Reshaping a minibinder against a bacterial nucleotidyl transferase domain

The target is a bacterial polymerase nucleotidyl transferase domain-containing protein: MPMNLQKNIREFVELLLSRKVEFLLVGGYALAFHGAARFTEDIDFLVLVSPENAAKLADLIEDFGFGELGLSKEDFLDPDQVIQLGRAPHRIDLLTGISGVGWDEAWASRIEVEFDGFLIPVIGKAALEANKQATGRPQDLADLARLRKQP

The starting design is a 93-residue minibinder: MADNNRLTVDGVTFDRDAVDAQNITDLDDLVEAIISQLATEDSEVEAELEEMISERTGRRVAVLHLTVDGYEYRFLIDMSDGLQIVAIRARRL

Modelled complex:
Amino acid sequence: MPMNLQKNIREFVELLLSRKVEFLLVGGYALAFHGAARFTEDIDFLVLVSPENAAKLADLIEDFGFGELGLSKEDFLDPDQVIQLGRAPHRIDLLTGISGVGWDEAWASRIEVEFDGFLIPVIGKAALEANKQATGRPQDLADLARLRKQP
Amino acid sequence: MADNNRLTVDGVTFDRDAVDAQNITDLDDLVEAIISQLATEDSEVEAELEEMISERTGRRVAVLHLTVDGYEYRFLIDMSDGLQIVAIRARRL
């Protein structure tokens, strides 16, 4: 796990928190907080599908410099999409859904982690395991095996 | 998500890193490479390409609106220093 967030990613997290976007850190960064770290070039956020959250996200994306992508509030009401911003190794992924676990369950079992001066909501271990199991690609199953070895 | 190299929606995948690794410098060639990864000869493909100047940065960008076989994609391409895909939105229709 890096000791701190890259500047561009740090700015994005600051916007998520200051604008009160409802989100959960998932994916490789979440693995690290559960002791199952591996190299990752992306930071992944699951975002709540709701009218209020969608409006915040549309404004945030435009203000963060991706307005030409043309994403509206309506786009963030679609629960089956992936949005990738930027390039590796500083890519930001926004997801309106993940396999194996719904928002309510993931949110209810989240942990709050202090990292790089932020208090970040992170998907809980069991929900992350369910996500990796359901996604089922080779890297996901490898992540799951390491995650299951943690107390 | 999860495999940061790929966008996957119900068995259709786009390997962004594989396209990036080709270091494509011609916009038409980049569009062709994107379509080639997502479509077959039997696919229904609709593509629209818009070039514009980013109001925020003053940089030349292109937006590819692509529909392939019931999936919708938008690709934001920065054209200022070569061609770089800098954002993607993917969803099932």

The binder's last strand pairs, backbone to backbone, with target Val82, Gln84 and Gly86. From that strand, binder Ala87 nestles against target Phe66, Leu69 and Leu85, while binder Arg89 and Arg91 form salt bridges with target Asp75 and Asp78. Neighbouring strands cover target Glu68.

All structures and outcomes here are computed, not measured. Each variant mutates the baseline, the best binder so far.

Q: Do Asp3 to Glu, Ser54 to Arg and Glu55 to Arg together damage the interface?

A: Yes, predicted binding suffers badly. Binder Ser54 originally hydrogen bonds to target Glu68, which Glu55 only grazes, and Asp3 has no lasting partner. Arginine may be too bulky at position 54, but the variant cannot be placed reliably, so the cause is uncertain.

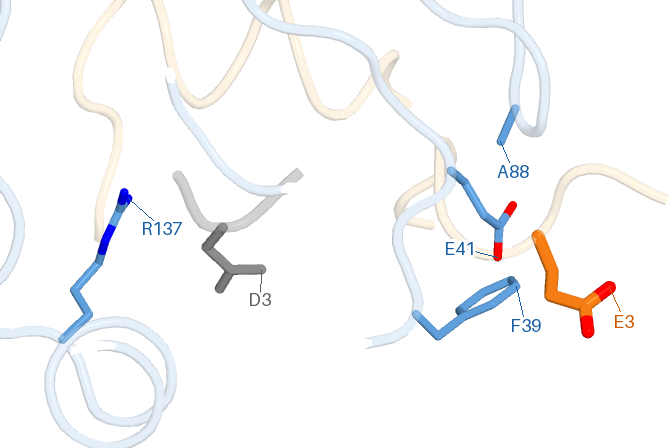
Asp3 to Glu, overlaid on the earlier pose near target Phe39, Glu41 and Arg137, with the old side chain gray, the new one orange and target residues blue. The close-ups each come from a single predicted structure, whose polar contacts are dashed; the text follows the consensus of the predictions, so the two can differ.

Q: Could Met1 to Gly weaken the interaction?

A: Unlikely; it is predicted to stay similar. Methionine has no stable contact to lose, and glycine only brushes target Arg38 and Thr40.

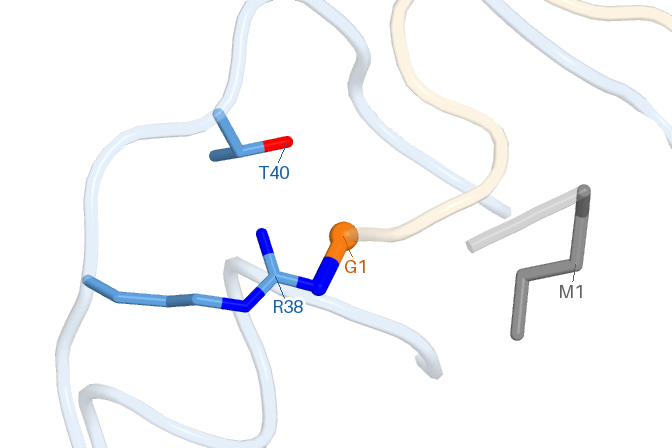
Met1 to Gly near target Arg38 and Thr40, with the old binder overlaid on the new pose.

Q: Any binding benefit from Met52 to Tyr?

A: No predicted benefit, no harm. Tyrosine rests on target Glu68 as methionine does and adds a hydrogen bond to its backbone. Losses elsewhere may offset that: binder Val63 leaves the same glutamate, and binder Arg74 loses its salt bridge to target Asp75.

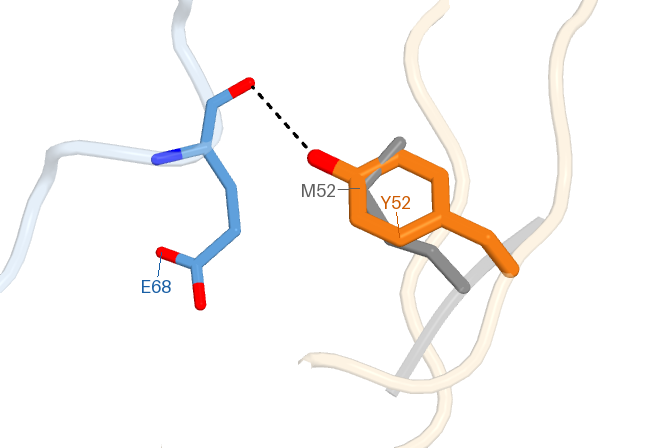
Met52 to Tyr beside target Glu68.

Q: Does Met52 to Phe damage the interface?

A: No, it is predicted to benefit binding, and this becomes the baseline. Phenylalanine also lies against target Glu68. Binder Val63 again loses its contact, but binder Val9 now meets target Val82. A flat ring may suit the glutamate's carbon stretch, though tyrosine shows that a ring alone guarantees no gain.

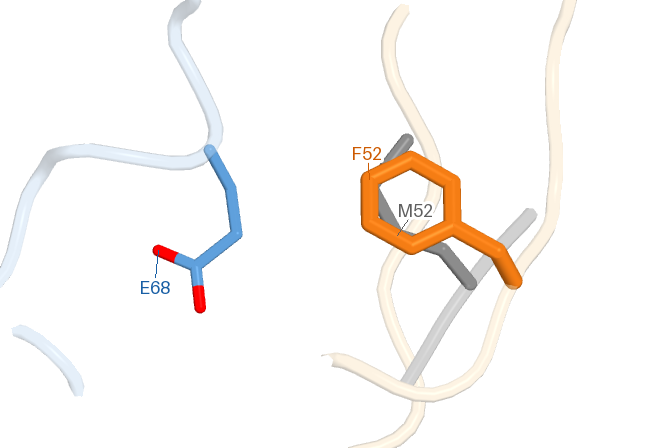
Met52 to Phe beside target Glu68.

Q: Could Asn5 to Glu weaken the interaction?

A: Unlikely; modelled binding stays about level. Position 5 gives up its hydrogen bond to target Arg91, but binder Asp17 forms a salt bridge with that arginine, perhaps compensating.

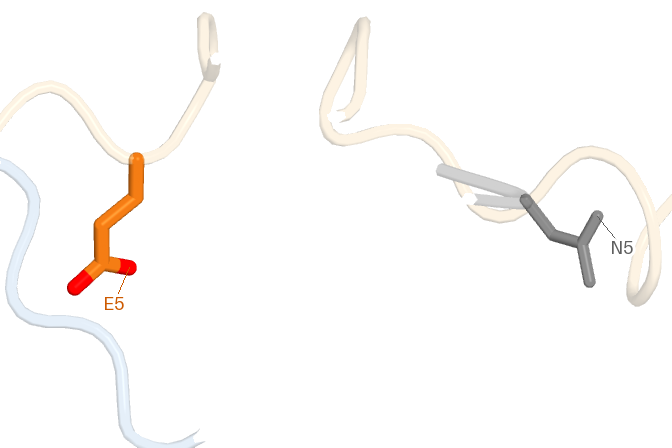
Asn5 to Glu, with the old binder overlaid on the new pose.

Q: Any binding benefit from Phe52 to Ile?

A: None. It's a predicted liability. Isoleucine scarcely reaches target Glu68, and the binder shifts. Methionine, tyrosine and phenylalanine all lie against that residue, suggesting that reach and shape matter more here than hydrophobicity alone.

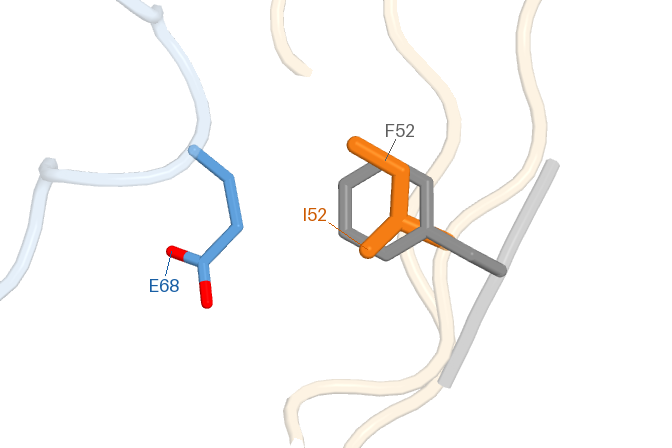
Phe52 to Ile beside target Glu68.

Q: Do Arg74 to Lys, Leu76 to Tyr and Arg89 to Lys damage the interface?

A: Yes, predicted binding falls sharply. Binder Arg74 hydrogen bonds to the backbone of target Leu69 and Gly70, whereas lysine finds no stable partner. Binder Lys89 keeps the bridge to target Asp75 but loses target Leu71 and Gln81. Position 76 moves from target Glu68 to Leu69 and Leu71, the binder shifts, and its Phe52 loses contact.

Lysine retains arginine's charge but lacks its broad hydrogen-bonding head. That may matter, although no single mutation can be blamed.

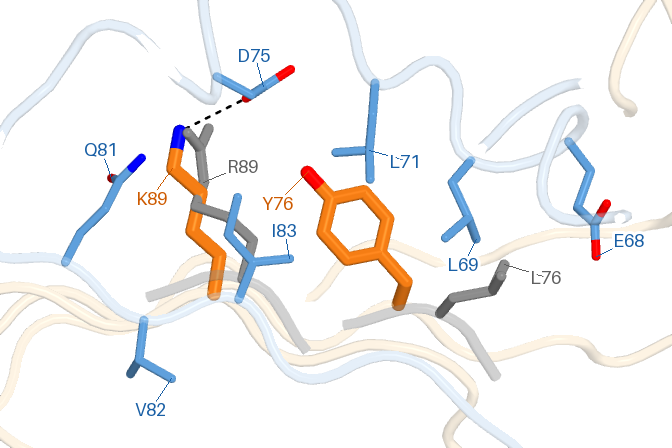
Arg89 to Lys and Leu76 to Tyr among target Glu68, Leu69, Leu71, Asp75 and Ile83.

Q: Could Met1 to Arg, Ala87 to Ile and Ile88 to Glu weaken the interaction?

A: Yes, the prediction is much weaker, with no trustworthy bound arrangement. In the baseline, Met1 has no regular partner, Ala87 fits against target Phe66, Leu69 and Leu85, and Ile88 pairs with the backbone of target Gln84. Isoleucine could overcrowd that hydrophobic patch and glutamate could unsettle the strand, but their effects cannot be separated.

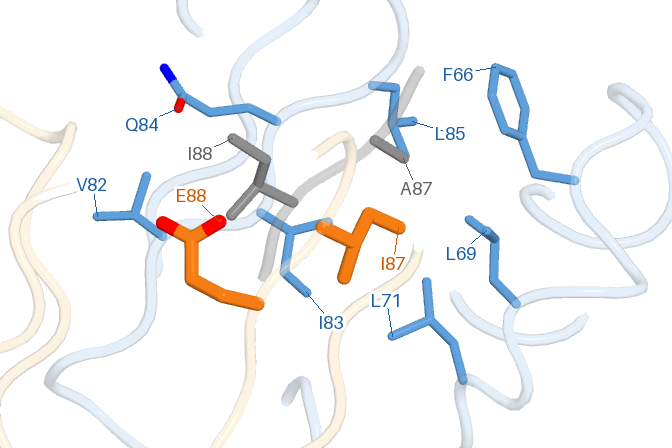
Ala87 to Ile and Ile88 to Glu near target Phe66, Leu69, Gln84 and Leu85.

Q: Any binding benefit from Asn5 to Gly, Tyr71 to His and Arg92 to Lys?

A: Yes, a predicted benefit, and all three join the baseline. Where binder Arg92 only skims target Asp78 and Asp80, Lys92 bonds backbone to backbone with Asp80, extending the strand pairing. Binder Gly5 drops the hydrogen bond to target Arg91, which binder Asp17 now bridges. Position 71 stays off the interface.

Binder Ala2 also settles on target Asp93, while binder Asp20 loses its bridge to target Arg87. Longer pairing is a plausible reason for the gain, but the credit belongs to the set.

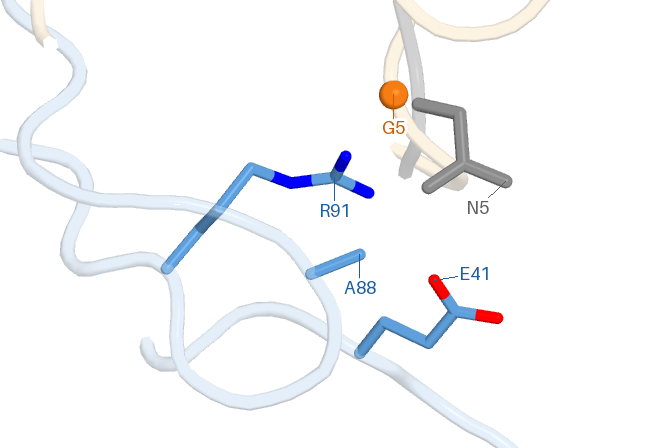
Asn5 to Gly near target Glu41, Ala88 and Arg91.

Q: Does Asp3 to Glu alone damage the interface?

A: No, predicted binding holds. In this baseline, Asp3 forms a salt bridge with target Arg38 and sits near target Asp140. The longer glutamate also reaches target Arg137 but approaches target Asp143, so added attraction and repulsion may cancel.

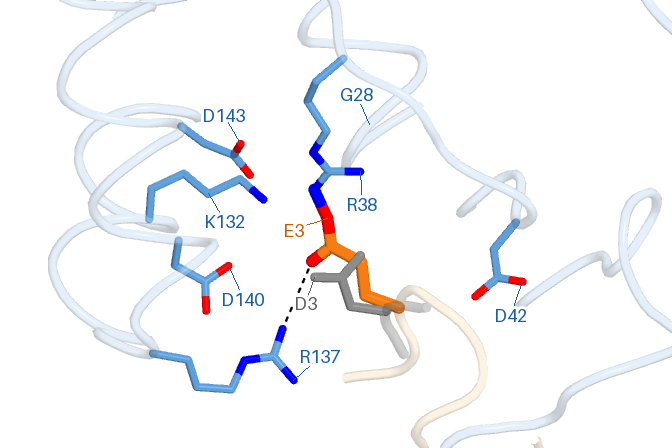
Asp3 to Glu among target Arg38, Arg137, Asp140 and Asp143.

Q: Could Lys92 to His weaken the interaction?

A: Yes, it is predicted to weaken it greatly. Histidine keeps the backbone bond to target Asp80 and even leans against that residue, so the local contacts don't explain the drop. Elsewhere, binder Leu7 loses target Gln84 and binder Val9 loses target Val82, which may contribute.

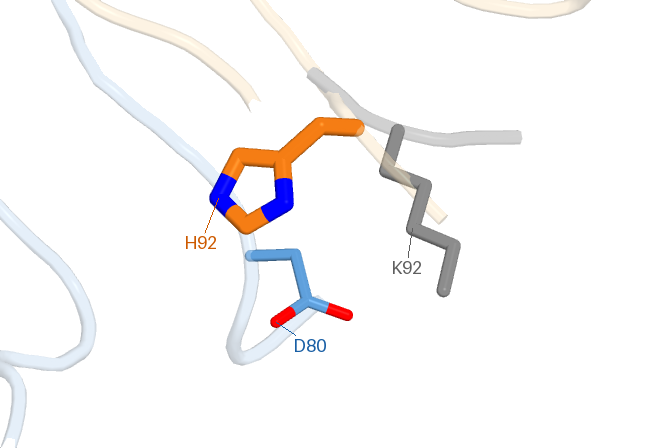
Lys92 to His beside target Asp80.

Q: Any binding benefit from Met1 to Gly, Arg16 to Val and Val63 to Ile?

A: Neither benefit nor harm is predicted. Position 1 lets go of target Ile98, position 16 loses hydrogen bonds to target Gln84 and Gly86, and position 63 still only grazes target Glu68. In possible compensation, binder Asn4 engages target Thr40 and binder Asp20 regains target Arg87.

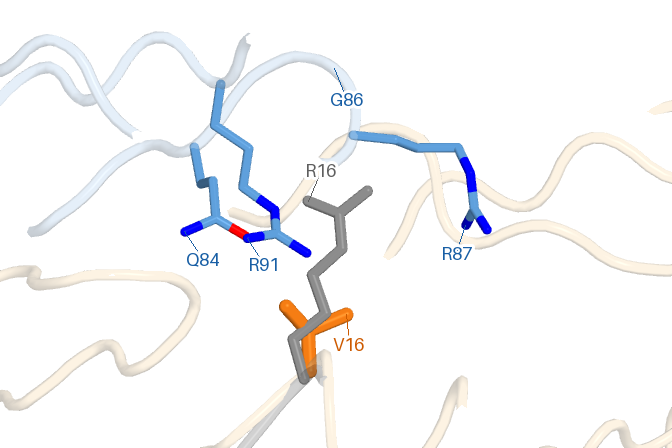
Arg16 to Val near target Gln84, Gly86, Arg87 and Arg91.

Q: Do Ala2 to Phe, Asp17 to Gln and Arg74 to Tyr damage the interface?

A: Yes, binding is expected to suffer. Binder Phe2 spreads beyond target Asp93 onto Val82, Ile83 and Gln84. However, position 17 loses its bridge to target Arg91, and position 74 its bonds to the backbone of target Leu69 and Gly70, which binder Arg89 takes over.

Binder Leu7, Val9 and Lys92 also lose contacts along the target strand. The new ring may displace useful packing, though this variant doesn't isolate it.

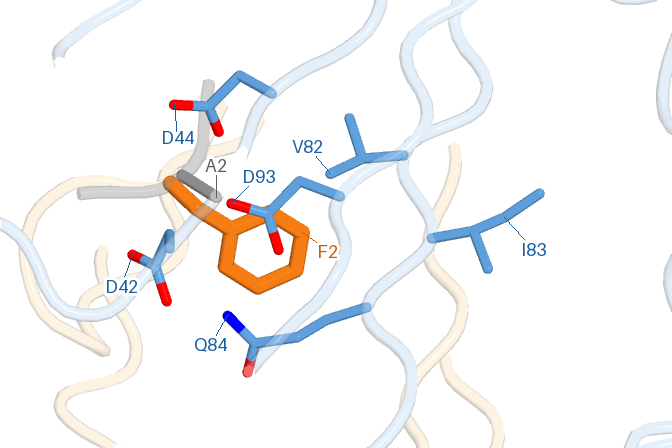
Ala2 to Phe near target Val82, Ile83, Gln84 and Asp93.

Q: Could Met1 to Gly, alone on this baseline, weaken the interaction?

A: Unlikely; computed binding is again similar. Methionine's contact with target Ile98 gives way to glancing touches on target Val82 and Leu95, so this side chain seems dispensable.

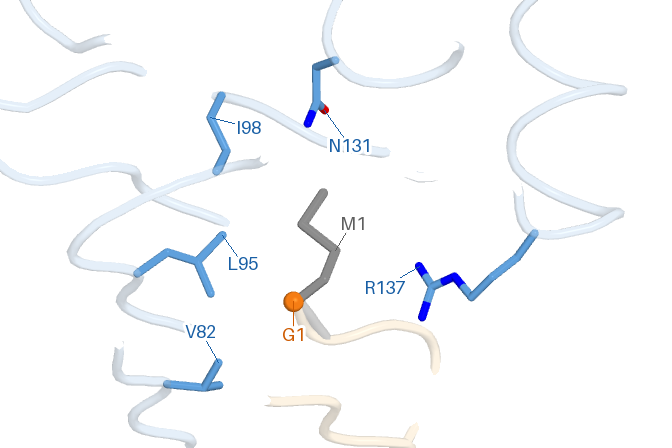
Met1 to Gly near target Val82, Leu95 and Ile98.

Q: Any binding benefit from Arg16 to Val by itself?

A: No predicted gain or loss. Valine gives up hydrogen bonds to target Gln84 and Gly86 but removes a positive charge beside target Arg91. Meanwhile, target Arg87 trades its bond with binder Gln84 for links to binder Asp20 and Ile85. These changes may balance.

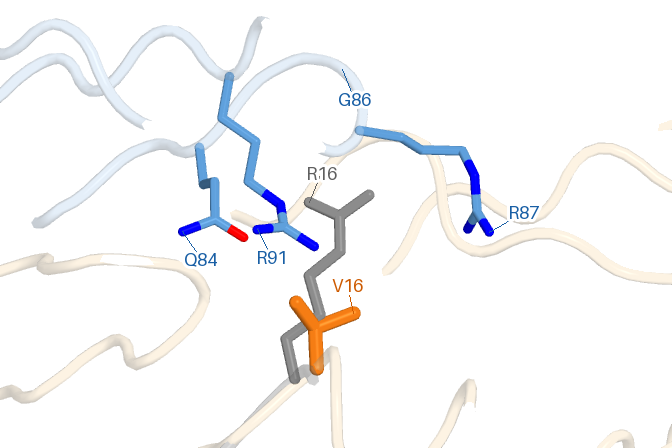
Arg16 to Val among target Gln84, Gly86, Arg87 and Arg91.

Q: Does Arg60 to Pro damage the interface?

A: No, binding is expected to hold. Neither residue keeps contact with the target. Proline often disrupts strands, but appears tolerated here.

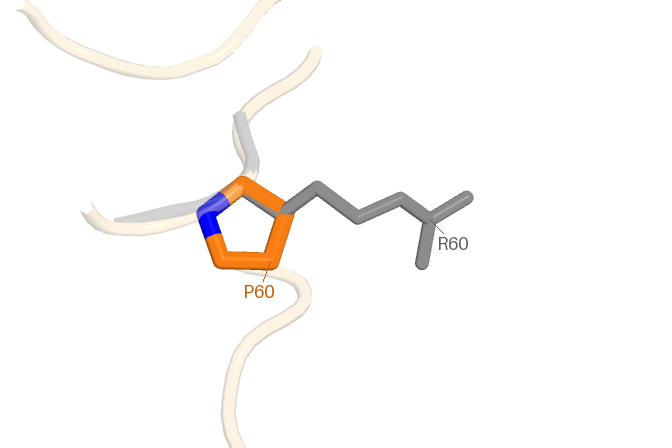
Arg60 to Pro on the binder.

The best design overall carries Asn5 to Gly, Met52 to Phe, Tyr71 to His and Arg92 to Lys. It is predicted to bind far better than the start, with a confidently modelled interface.

Its sequence is: MADNGRLTVDGVTFDRDAVDAQNITDLDDLVEAIISQLATEDSEVEAELEEFISERTGRRVAVLHLTVDGHEYRFLIDMSDGLQIVAIRARKL

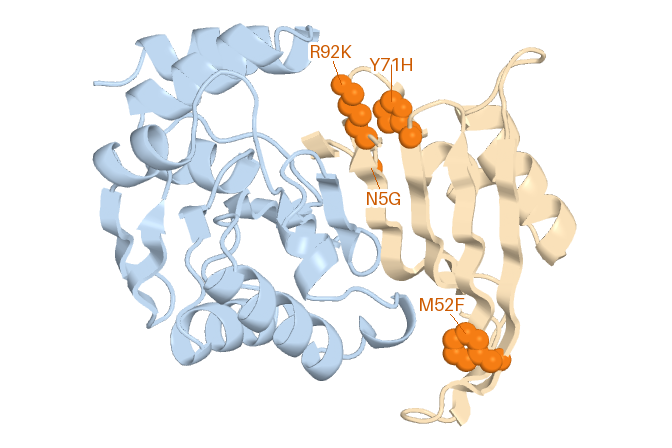
The final complex, with the target pale blue, the binder pale orange and side chains that differ from the start as orange spheres.

So what does this target want? The predictions favor a binder strand, positions 86 to 92, paired along target Gly86 to Asp80. They favor small Ala87 against the hydrophobic patch, arginines at 89 and 91 facing target Asp75 and Asp78, and lysine over histidine at 92. Alongside, they favor binder Phe52 and small, polar Ser54 on target Glu68, binder Arg74 at the backbone of target Leu69 and Gly70, and hydrophobic binder Leu7 and Val9 on target Val82. Binder positions 1, 3, 16 and 60 tolerate the single mutations tried.

The clearest things to avoid are isoleucine at 52 and histidine at 92. Bulk at 54 or 87, an acid at 88 and replacing Arg74 or Arg89 also look unfavorable, though those predictions come only from combined mutations.